# A helical minibinder against the ancillary SecYEG translocon subunit

The starting design was a 70-residue minibinder that laid its first and third helices against a largely helical surface of the ancillary SecYEG translocon subunit from Pseudomonadota.

Target sequence: MVDVLKSDEEQAEVVKKWLRENGGSLLTGLLLGLAVLFGGKAWMQYRARQAEAASNEYVRLALAVQRHDEQQATAFHEALLRDHSGSVYAVLAALEMARLQVELEKPEAARAQLQWALEHADTDELRHLARLRLARVWIALGKPDEAAALFQGVDPGPWQALYEEVRGDAALAAHRYDEARRHYRAALAALPKDSPARTLLEAKRDDTRRGPESGSR

Starting binder sequence: MKKKSILELKLLFIQEASKLLIPNYDTIEEVEEPVEKIYEKYKKLLEDPTPEGIEDLKIIMDGIVKIFFW

Predicted structure:
């Protein structure tokens, strides 16, 4: 348009032709751009509503657990699993259910909840917690070798002392007193020197020194 | 400084409290004060504080402490 001087009427006709020839492409580009913008916003709002719903179900479950209402807690947990199984709140709910079931002397049910939580946890912290709790439930079920198997190939990270303590507890439950003592010593070595946990771990270690497998007699 | 939605604060609380509970705390009494500090910090950061949202955050706080220290 810049290389030809035209009357006002001729310039208007050239612009009108250009719009007719290119208007479809401009409209398509605009509509695609708006679809991406509105689609992105709608998706973010959907994700926020799903996160809010999962959070609300967890809060209701936590309140039911606080009241020791296992029936209502189970109902909220089932809703979380049905609708929000990929949410961190589903993992927290499984851990809450397991805690309640241990208190109600239902260790097999607690074991199933802890196994699920371990398999679905998305953070190292929640995986470590689920694993340590699952190991303790295996020990309570009289299956300390199942507990020990949970730690194979696992990097405990900052949880080293707790891992060694539970390994000691599993060995102790299996009557392997020398092994238990080695684990309790390793747990003590992994603790900060000012940890309040040291007194109990020292007592556990010392009790294994007097056991049948100590070699002192 | 920056206000955050209740959903963001719930997730941040879960993350920060979970990392706090990795250290040497052996009893629920030992973690209550440190976790309460995190709760008070995040309560101040609420963009739109409602009584329900604040109570929900507290319930999540109590749950985290209990599942780490049963």
């Amino acid at each position: 348009m810049v290389d030809v001087l035209k009357s006002d009427e001729e310039q208007a006709e050239v612009v009108k032709k250009w719009l007719r020839e290119n208007g479809g492409s401009l409209l398509t580009g605009l509509l695609l751009g708006l679809a991406v913008l509105f689609g992105g916003k709608a998706w973010m709002q959907y994700r926020a509503r799903q996160a809010e719903a999962a959070s609300n179900e967890y809060v209701r479950l936590a309140l039911a657990v606080q009241r020791h209402d296992e029936q209502q807690a189970t109902a909220f947990h089932e809703a979380l699993l049905r609708d929000h199984s990929g949410s961190v709140y589903a993992v927290l709910a499984a851990l809450e259910m397991a805690r309640l079931q241990v208190e109600l002397e239902k260790p097999e049910a607690a074991r199933a909840q802890l196994q699920w939580a371990l398999e679905h946890a998305d953070t190292d912290e929640l995986r470590h917690l689920a694993r340590l709790r699952l190991a303790r439930v295996w020990i309570a079920l009289g299956k300390p070798d199942e507990a020990a198997a949970l730690f194979q190939g696992v990097d405990p990270g900052p949880w080293q002392a707790l891992y060694e303590e539970v390994r000691g507890d599993a060995a102790l439950a299996a009557h392997r007193y020398d092994e238990a003592r080695r684990h309790y010593r390793a747990a003590l070595a992994a603790l900060p020197k000012d940890s309040p946990a040291r007194t109990l771990l020292e007592a556990k270690r010392d009790d294994t020194r007097r056991g049948p497998e100590s070699g002192s007699r | 400084m920056k206000k955050k939605s209740i959903l963001e604060l719930k997730l941040l609380f879960i993350q920060e409290a979970s990392k706090l509970l990795i250290p040497n705390y052996d009893t629920i009494e030992e973690v209550e004060e440190p976790v309460e500090k995190i709760y008070e910090k995040y309560k101040k950061l609420l963009e739109d504080p409602t009584p329900e949202g604040i109570e929900d955050l507290k319930i999540i706080m109590d749950g985290i402490v209990k599942i780490f220290f049963w």

Along the binder's first helix, Leu7, Ile14, Ser18 and Ile22 rested on the target, and Lys10 hydrogen-bonded to target Ser55. The third helix ran from target Val59 toward Leu92, Leu129 and Trp159, and just beyond it binder Trp70 lay against target Arg99 and Arg133. All structures and effects described here are computed predictions, unverified by experiment.

## The two contact helices and the C-terminus

Round 1 was Ile14→Phe: a far worse binder, by prediction. Ile14, in the first helix, had leaned on target Leu92, and with phenylalanine there the binder could not be placed reliably. Both residues are hydrophobic, so the rigid, larger ring was probably the wrong shape for the space. The starting design remained the running best.

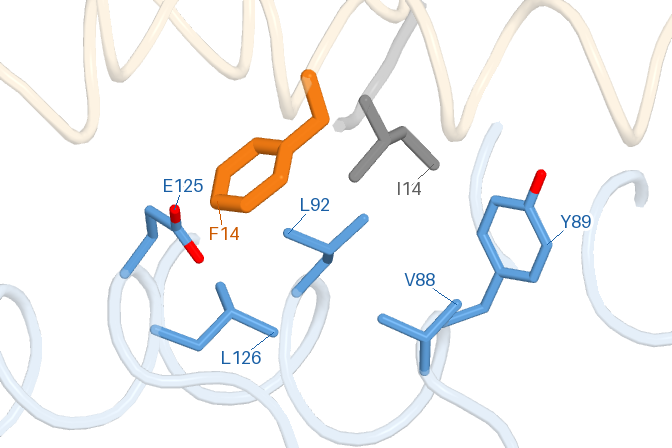
Ile14→Phe, with the old side chain in gray, the new one in orange, and target residues including Tyr89, Leu92 and Leu126 in blue. In every panel, a dashed line is a polar contact in that particular model; the text goes by what most predictions agree on, which may be fewer bonds.

Following Asp56→Lys in round 2, the binder was expected to bind much less tightly, and the edit was dropped. Asp56, in the third helix, had touched target Val59, whereas the variant had no dependable pose. The edit reversed a charge and lengthened the side chain, but the valine contact alone did not explain so large a loss.

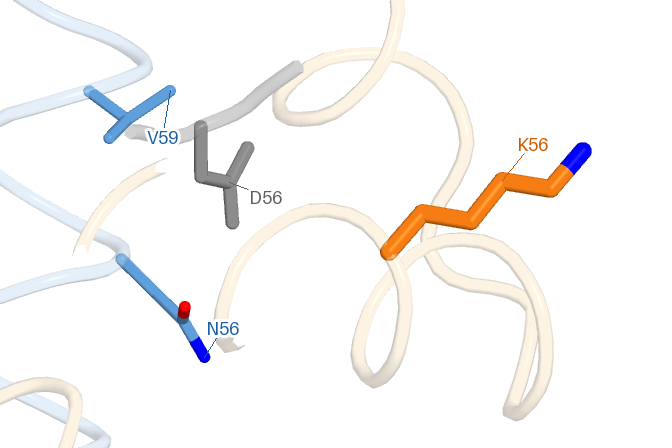
Asp56→Lys laid onto the earlier pose, beside target Asn56 and Val59.

In round 3, Trp70→Glu produced far looser predicted binding than the running best and was set aside. The binder's terminal tryptophan had contacted target Ala98, Arg99, Leu114 and Arg133. Glutamate might seem a natural partner for arginines, yet no convincing complex emerged. The site probably depended on the broad indole ring, which can cover both nonpolar side chains and the flat faces of arginines.

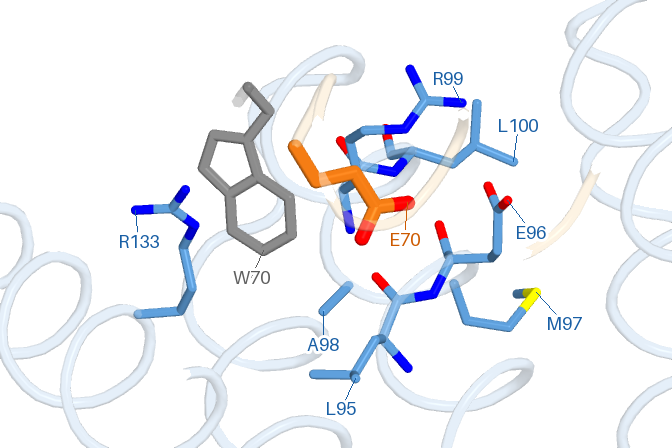
Trp70→Glu laid onto the earlier pose, near target Ala98, Arg99 and Arg133.

After Trp70→Asp in round 4, the modelled binder bound much more weakly, and the tryptophan stayed. Aspartate offers the same charge as glutamate on an even shorter side chain, and it too left the binding mode uncertain. Negative charge apparently could not replace the ring's packing.

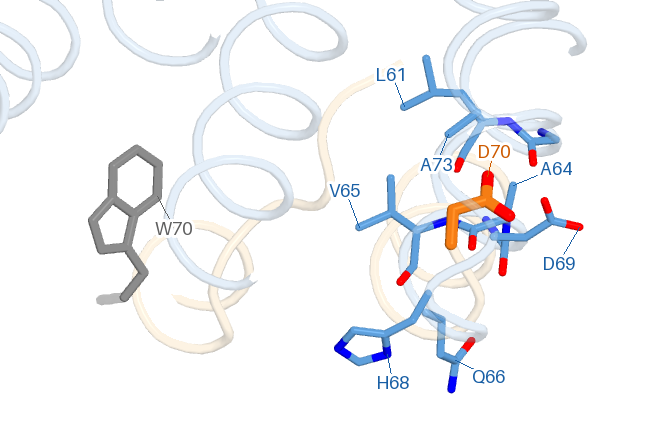
Trp70→Asp laid onto the earlier pose, with target residues including Arg60, Leu63 and Gln66.

Round 5 brought Gly63→Pro: a much poorer binder in the model, and one not kept. Gly63 sat within the third helix, just grazing target Tyr58 and Glu96, and the proline variant found no clear seat. Proline lacks the amide hydrogen that helical hydrogen bonding needs, so it may have distorted a helix carrying much of the interface.

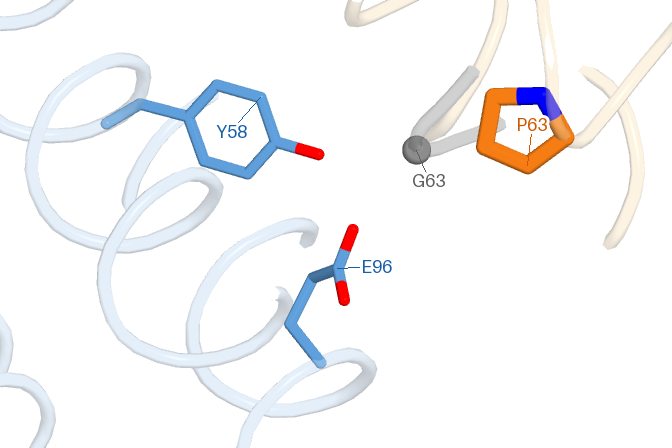
Gly63→Pro laid onto the earlier pose, with target Tyr58 and Glu96.

With Gly63→Asn in round 6, the binder was predicted to bind about as tightly as the running best. Asparagine settled against target Glu96, and binder Leu11 reached target Val88, while binder Ile59 lost target Val59. The position seemed to have room for a modest polar side chain, with gains and losses perhaps cancelling. Glycine was retained.

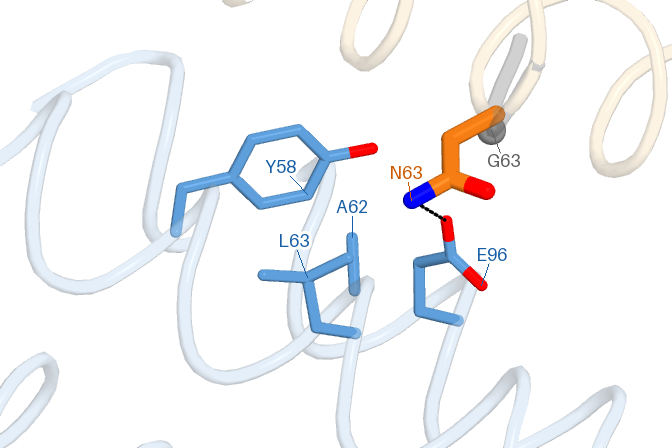
Gly63→Asn among target Tyr58, Ala62, Leu63 and Glu96.

## Around the target's Pro196 loop

In round 7, Asn24→Gly gave far tighter computed binding than the running best. Asn24, in the loop after the binder's first helix, had only brushed target Leu191, Pro192, Ser195 and Pro196, and glycine made similarly faint contact with target Ser195, Pro196 and Ala197. The gains lay elsewhere: binder Leu11 met target Val88, and a backbone hydrogen bond joined binder Ile67 to target Arg133. Glycine allows backbone angles that are costly for other residues, so it may have eased the turn and let the helices settle. This variant became the running best.

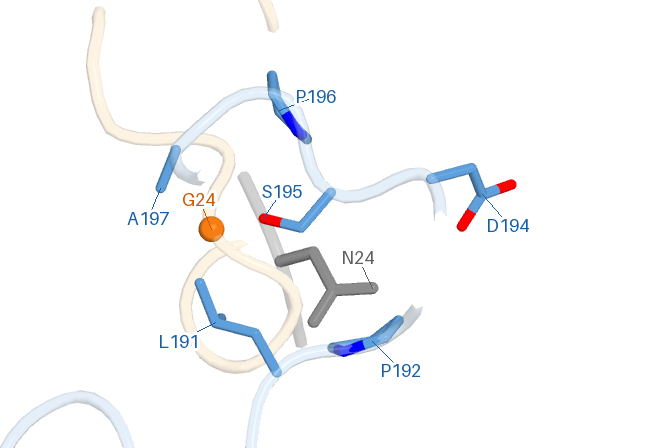
Asn24→Gly beside target Leu191, Pro192, Ser195, Pro196 and Ala197.

Following Glu30→Leu in round 8, the binder bound far more weakly in the model, so glutamate stayed. Glu30, in the second helix, had lightly touched target Pro196. The binder now shifted, leaving leucine skimming target Glu125. Binder Trp70 gained a backbone hydrogen bond to target Arg133, but the first helix lost its hydrogen bond to target Ser55 and its contacts with target Val88 and Leu126. A position so little covered by the target may be better served by a charged residue.

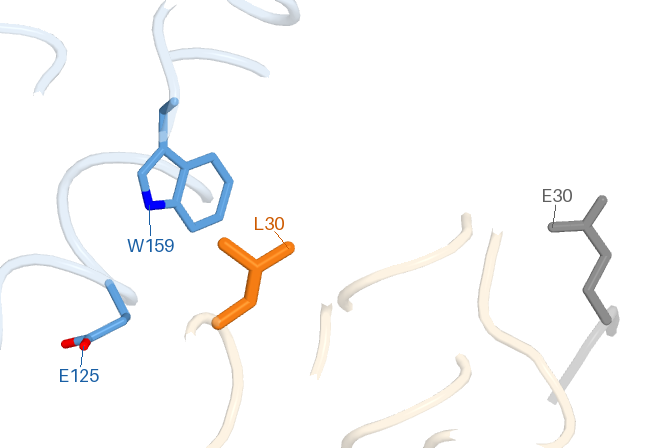
Glu30→Leu, with the old binder laid onto the new pose, near target Glu125 and Trp159.

## Along the third helix and its tail

Round 9 was Ile60→Thr: a far worse predicted binder, which was not carried forward. Binder Ile60 had spanned target Tyr58 and Val59, while threonine kept only Tyr58. The pose moved, and although binder Trp70 gained a backbone hydrogen bond, the first helix lost contacts with target Val88, Leu126 and Trp159. Threonine is branched like isoleucine but smaller and polar, and probably covered this nonpolar patch poorly.

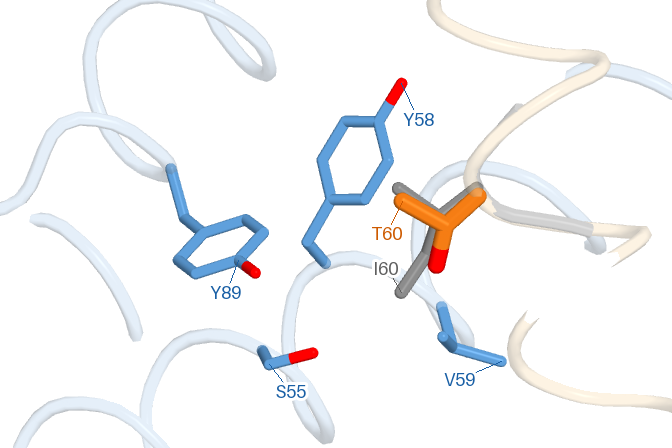
Ile60→Thr with target Ser55, Tyr58, Val59 and Tyr89.

After Trp70→Pro in round 10, the binder was expected to hold the target much less tightly, and the edit was discarded. In the running best, the tryptophan reached target Val102 as well as its earlier partners. Proline yielded no trustworthy placement, presumably because its small ring, tied to the backbone, could not span that surface.

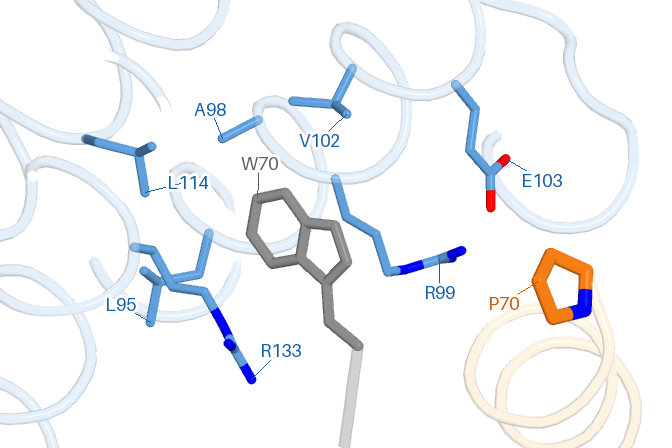
Trp70→Pro laid onto the earlier pose, near target Arg99, Val102, Leu114 and Arg133.

In round 11, Ile67→Lys led to much looser modelled binding than the running best, which stood. Binder Ile67 had nestled against target Leu95, Glu96 and Leu129, with a backbone hydrogen bond to target Arg133. With lysine, the complex was no longer well defined. Burying a charge among leucines likely cost more than any pairing with the glutamate could repay.

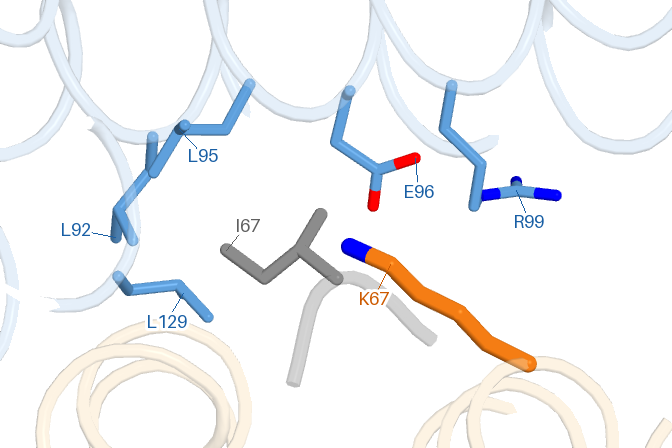
Ile67→Lys laid onto the earlier pose, among target Leu92, Leu95, Glu96 and Leu129.

With Gly63→Tyr in round 12, the binder was computed to bind far more weakly, and glycine again stayed. Where glycine had hardly reached the target, tyrosine lay on target Ala62 and hydrogen-bonded to target Gln66. However, binder Leu11 lost target Val88, and binder Leu21 lost target Trp159 and Leu162. Since asparagine had been tolerated here, the bulkier ring may have propped the binder away from its other contacts.

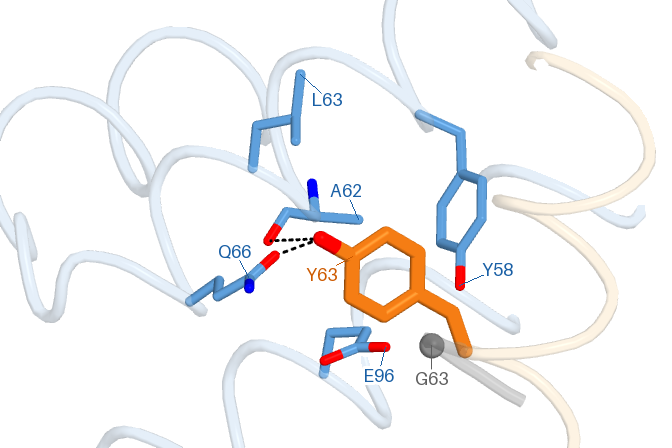
Gly63→Tyr with target Tyr58, Ala62, Gln66 and Glu96.

Round 13 brought Phe68→Asn: a much worse binder by prediction, also dropped. Binder Phe68 had filled the space beside target Leu126, Leu129 and Trp159, and asparagine preserved only the backbone hydrogen bond to target Arg133. The binder repositioned, trading contacts at target Val88, Glu125 and Leu126 for others at Glu52, Tyr89 and Leu162. A small amide was probably a poor match for so hydrophobic a patch.

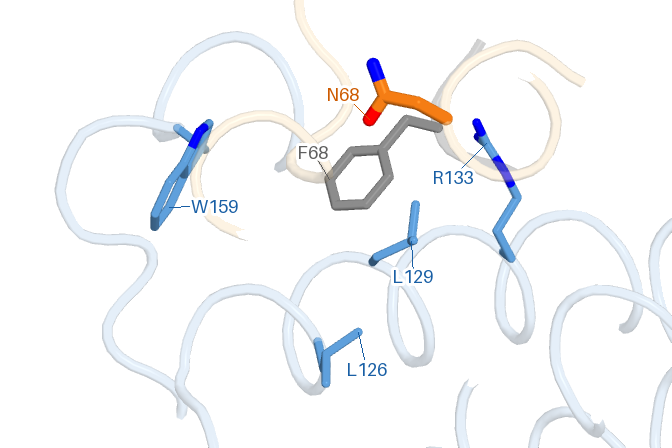
Phe68→Asn beside target Leu126, Leu129, Arg133 and Trp159.

Following Lys66→Glu in round 14, the binder was predicted to bind less tightly, so lysine was kept. Binder Lys66 had lain against target Arg99 despite their shared positive charge. Glutamate maintained that contact and formed a salt bridge, while binder Leu21 lost target Leu162. The contacts did not clearly explain the decline, though exposed salt bridges often contribute little because water already stabilizes both charges.

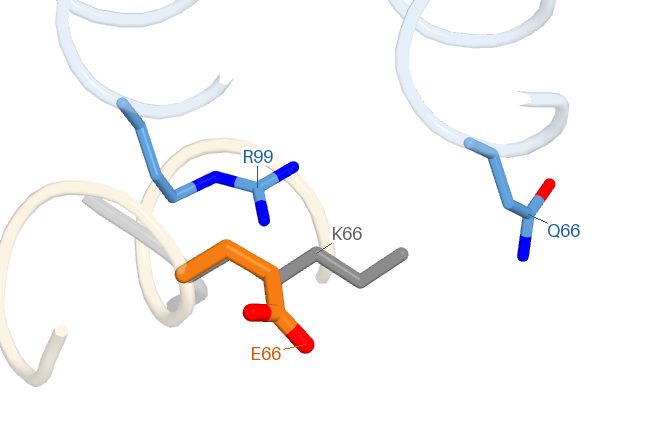
Lys66→Glu with target Gln66 and Arg99.

In round 15, Trp70→Phe produced far looser computed binding than the running best and was not adopted. Phenylalanine still met target Arg99, Val102 and Arg133, and added a backbone hydrogen bond to Arg133, but it no longer reached target Ala98 or Leu114. Binder Leu11 and Leu21 also lost contacts. Aromatic character alone seemed insufficient, pointing to the full size of the indole.

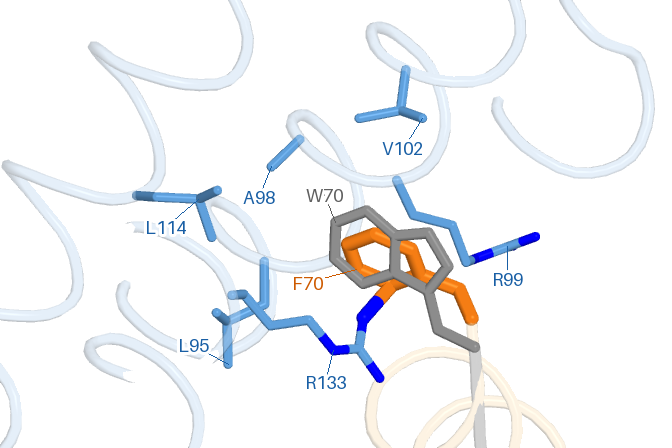
Trp70→Phe among target Ala98, Arg99, Val102, Leu114 and Arg133.

## The positions facing target Tyr89 and Arg99

After Lys10→Thr in round 16, the modelled binder bound much more strongly. Lys10, in the first helix, had rested on target Tyr89 and hydrogen-bonded to both it and target Ser55. Threonine kept both interactions with Tyr89 and gave up Ser55. Binder Ile60 now reached Tyr89 too, while binder Ile67 lost its backbone hydrogen bond to target Arg133. The shorter, uncharged side chain may have let both helices close around the tyrosine. This edit joined Asn24→Gly in the running best.

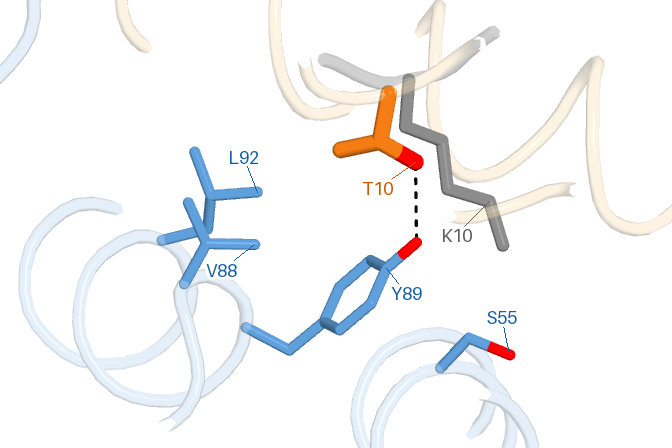
Lys10→Thr with target Ser55, Val88, Tyr89 and Leu92.

Round 17 applied Lys66→Glu to this new background: a far worse predicted binder, and the running best stood. Glutamate again replaced the like-charge pairing with a salt bridge to target Arg99, but this time the pose shifted and binder Ile14 lost target Glu125. On both backgrounds, an attractive local pairing failed to improve the design as a whole.

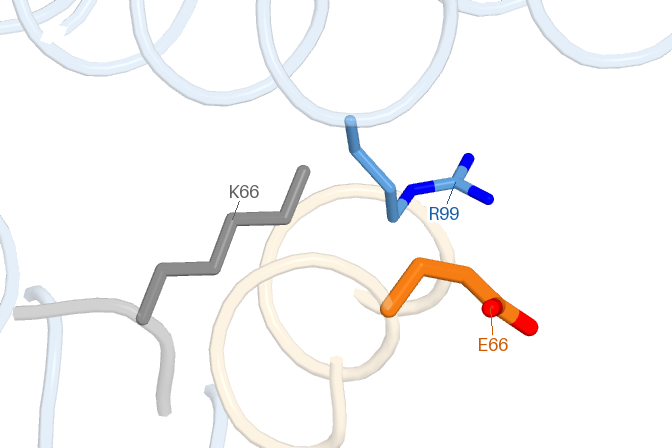
Lys66→Glu, with the old binder laid onto the new pose, beside target Arg99.

## The interface as a whole

The best design of the series carried Lys10→Thr and Asn24→Gly. It was predicted to bind far better than the starting design, with a confidently modelled interface.

Final binder sequence: MKKKSILELTLLFIQEASKLLIPGYDTIEEVEEPVEKIYEKYKKLLEDPTPEGIEDLKIIMDGIVKIFFW

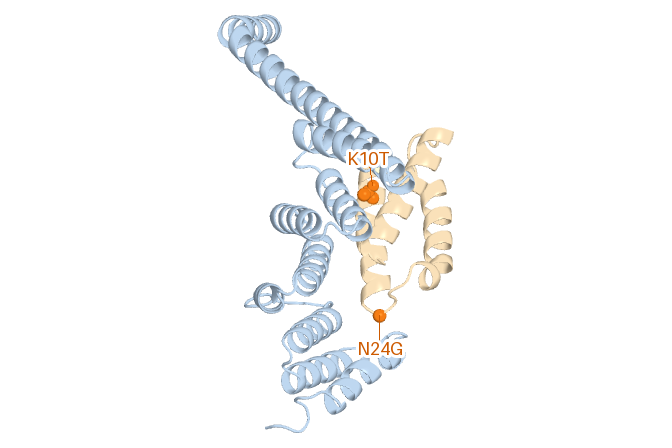
The final complex, with the target in pale blue, the binder in pale orange, and the side chains that differ from the start as orange spheres.

The predictions favored a closely fitted hydrophobic face. Binder Ile14 covered target Leu92 and Leu126, and binder Ile60 covered target Tyr58, Val59 and Tyr89. Binder Ile67 and Phe68 occupied the leucine-rich surface beside target Trp159, and binder Trp70, which outperformed every replacement tried, reached target Ala98 and Leu114 alongside the arginines. Around that face, they favored a short hydrogen-bonding threonine at binder position 10, glycine in the loop at 24, and glycine or asparagine at 63.

They disfavored polar or charged replacements at binder positions 60, 67, 68 and 70, proline at 63 or 70, a smaller ring at 70, and aromatic bulk at 14 or 63. They also favored keeping binder Glu30, Asp56 and Lys66, even though reversing the charge at 66 offered a salt bridge.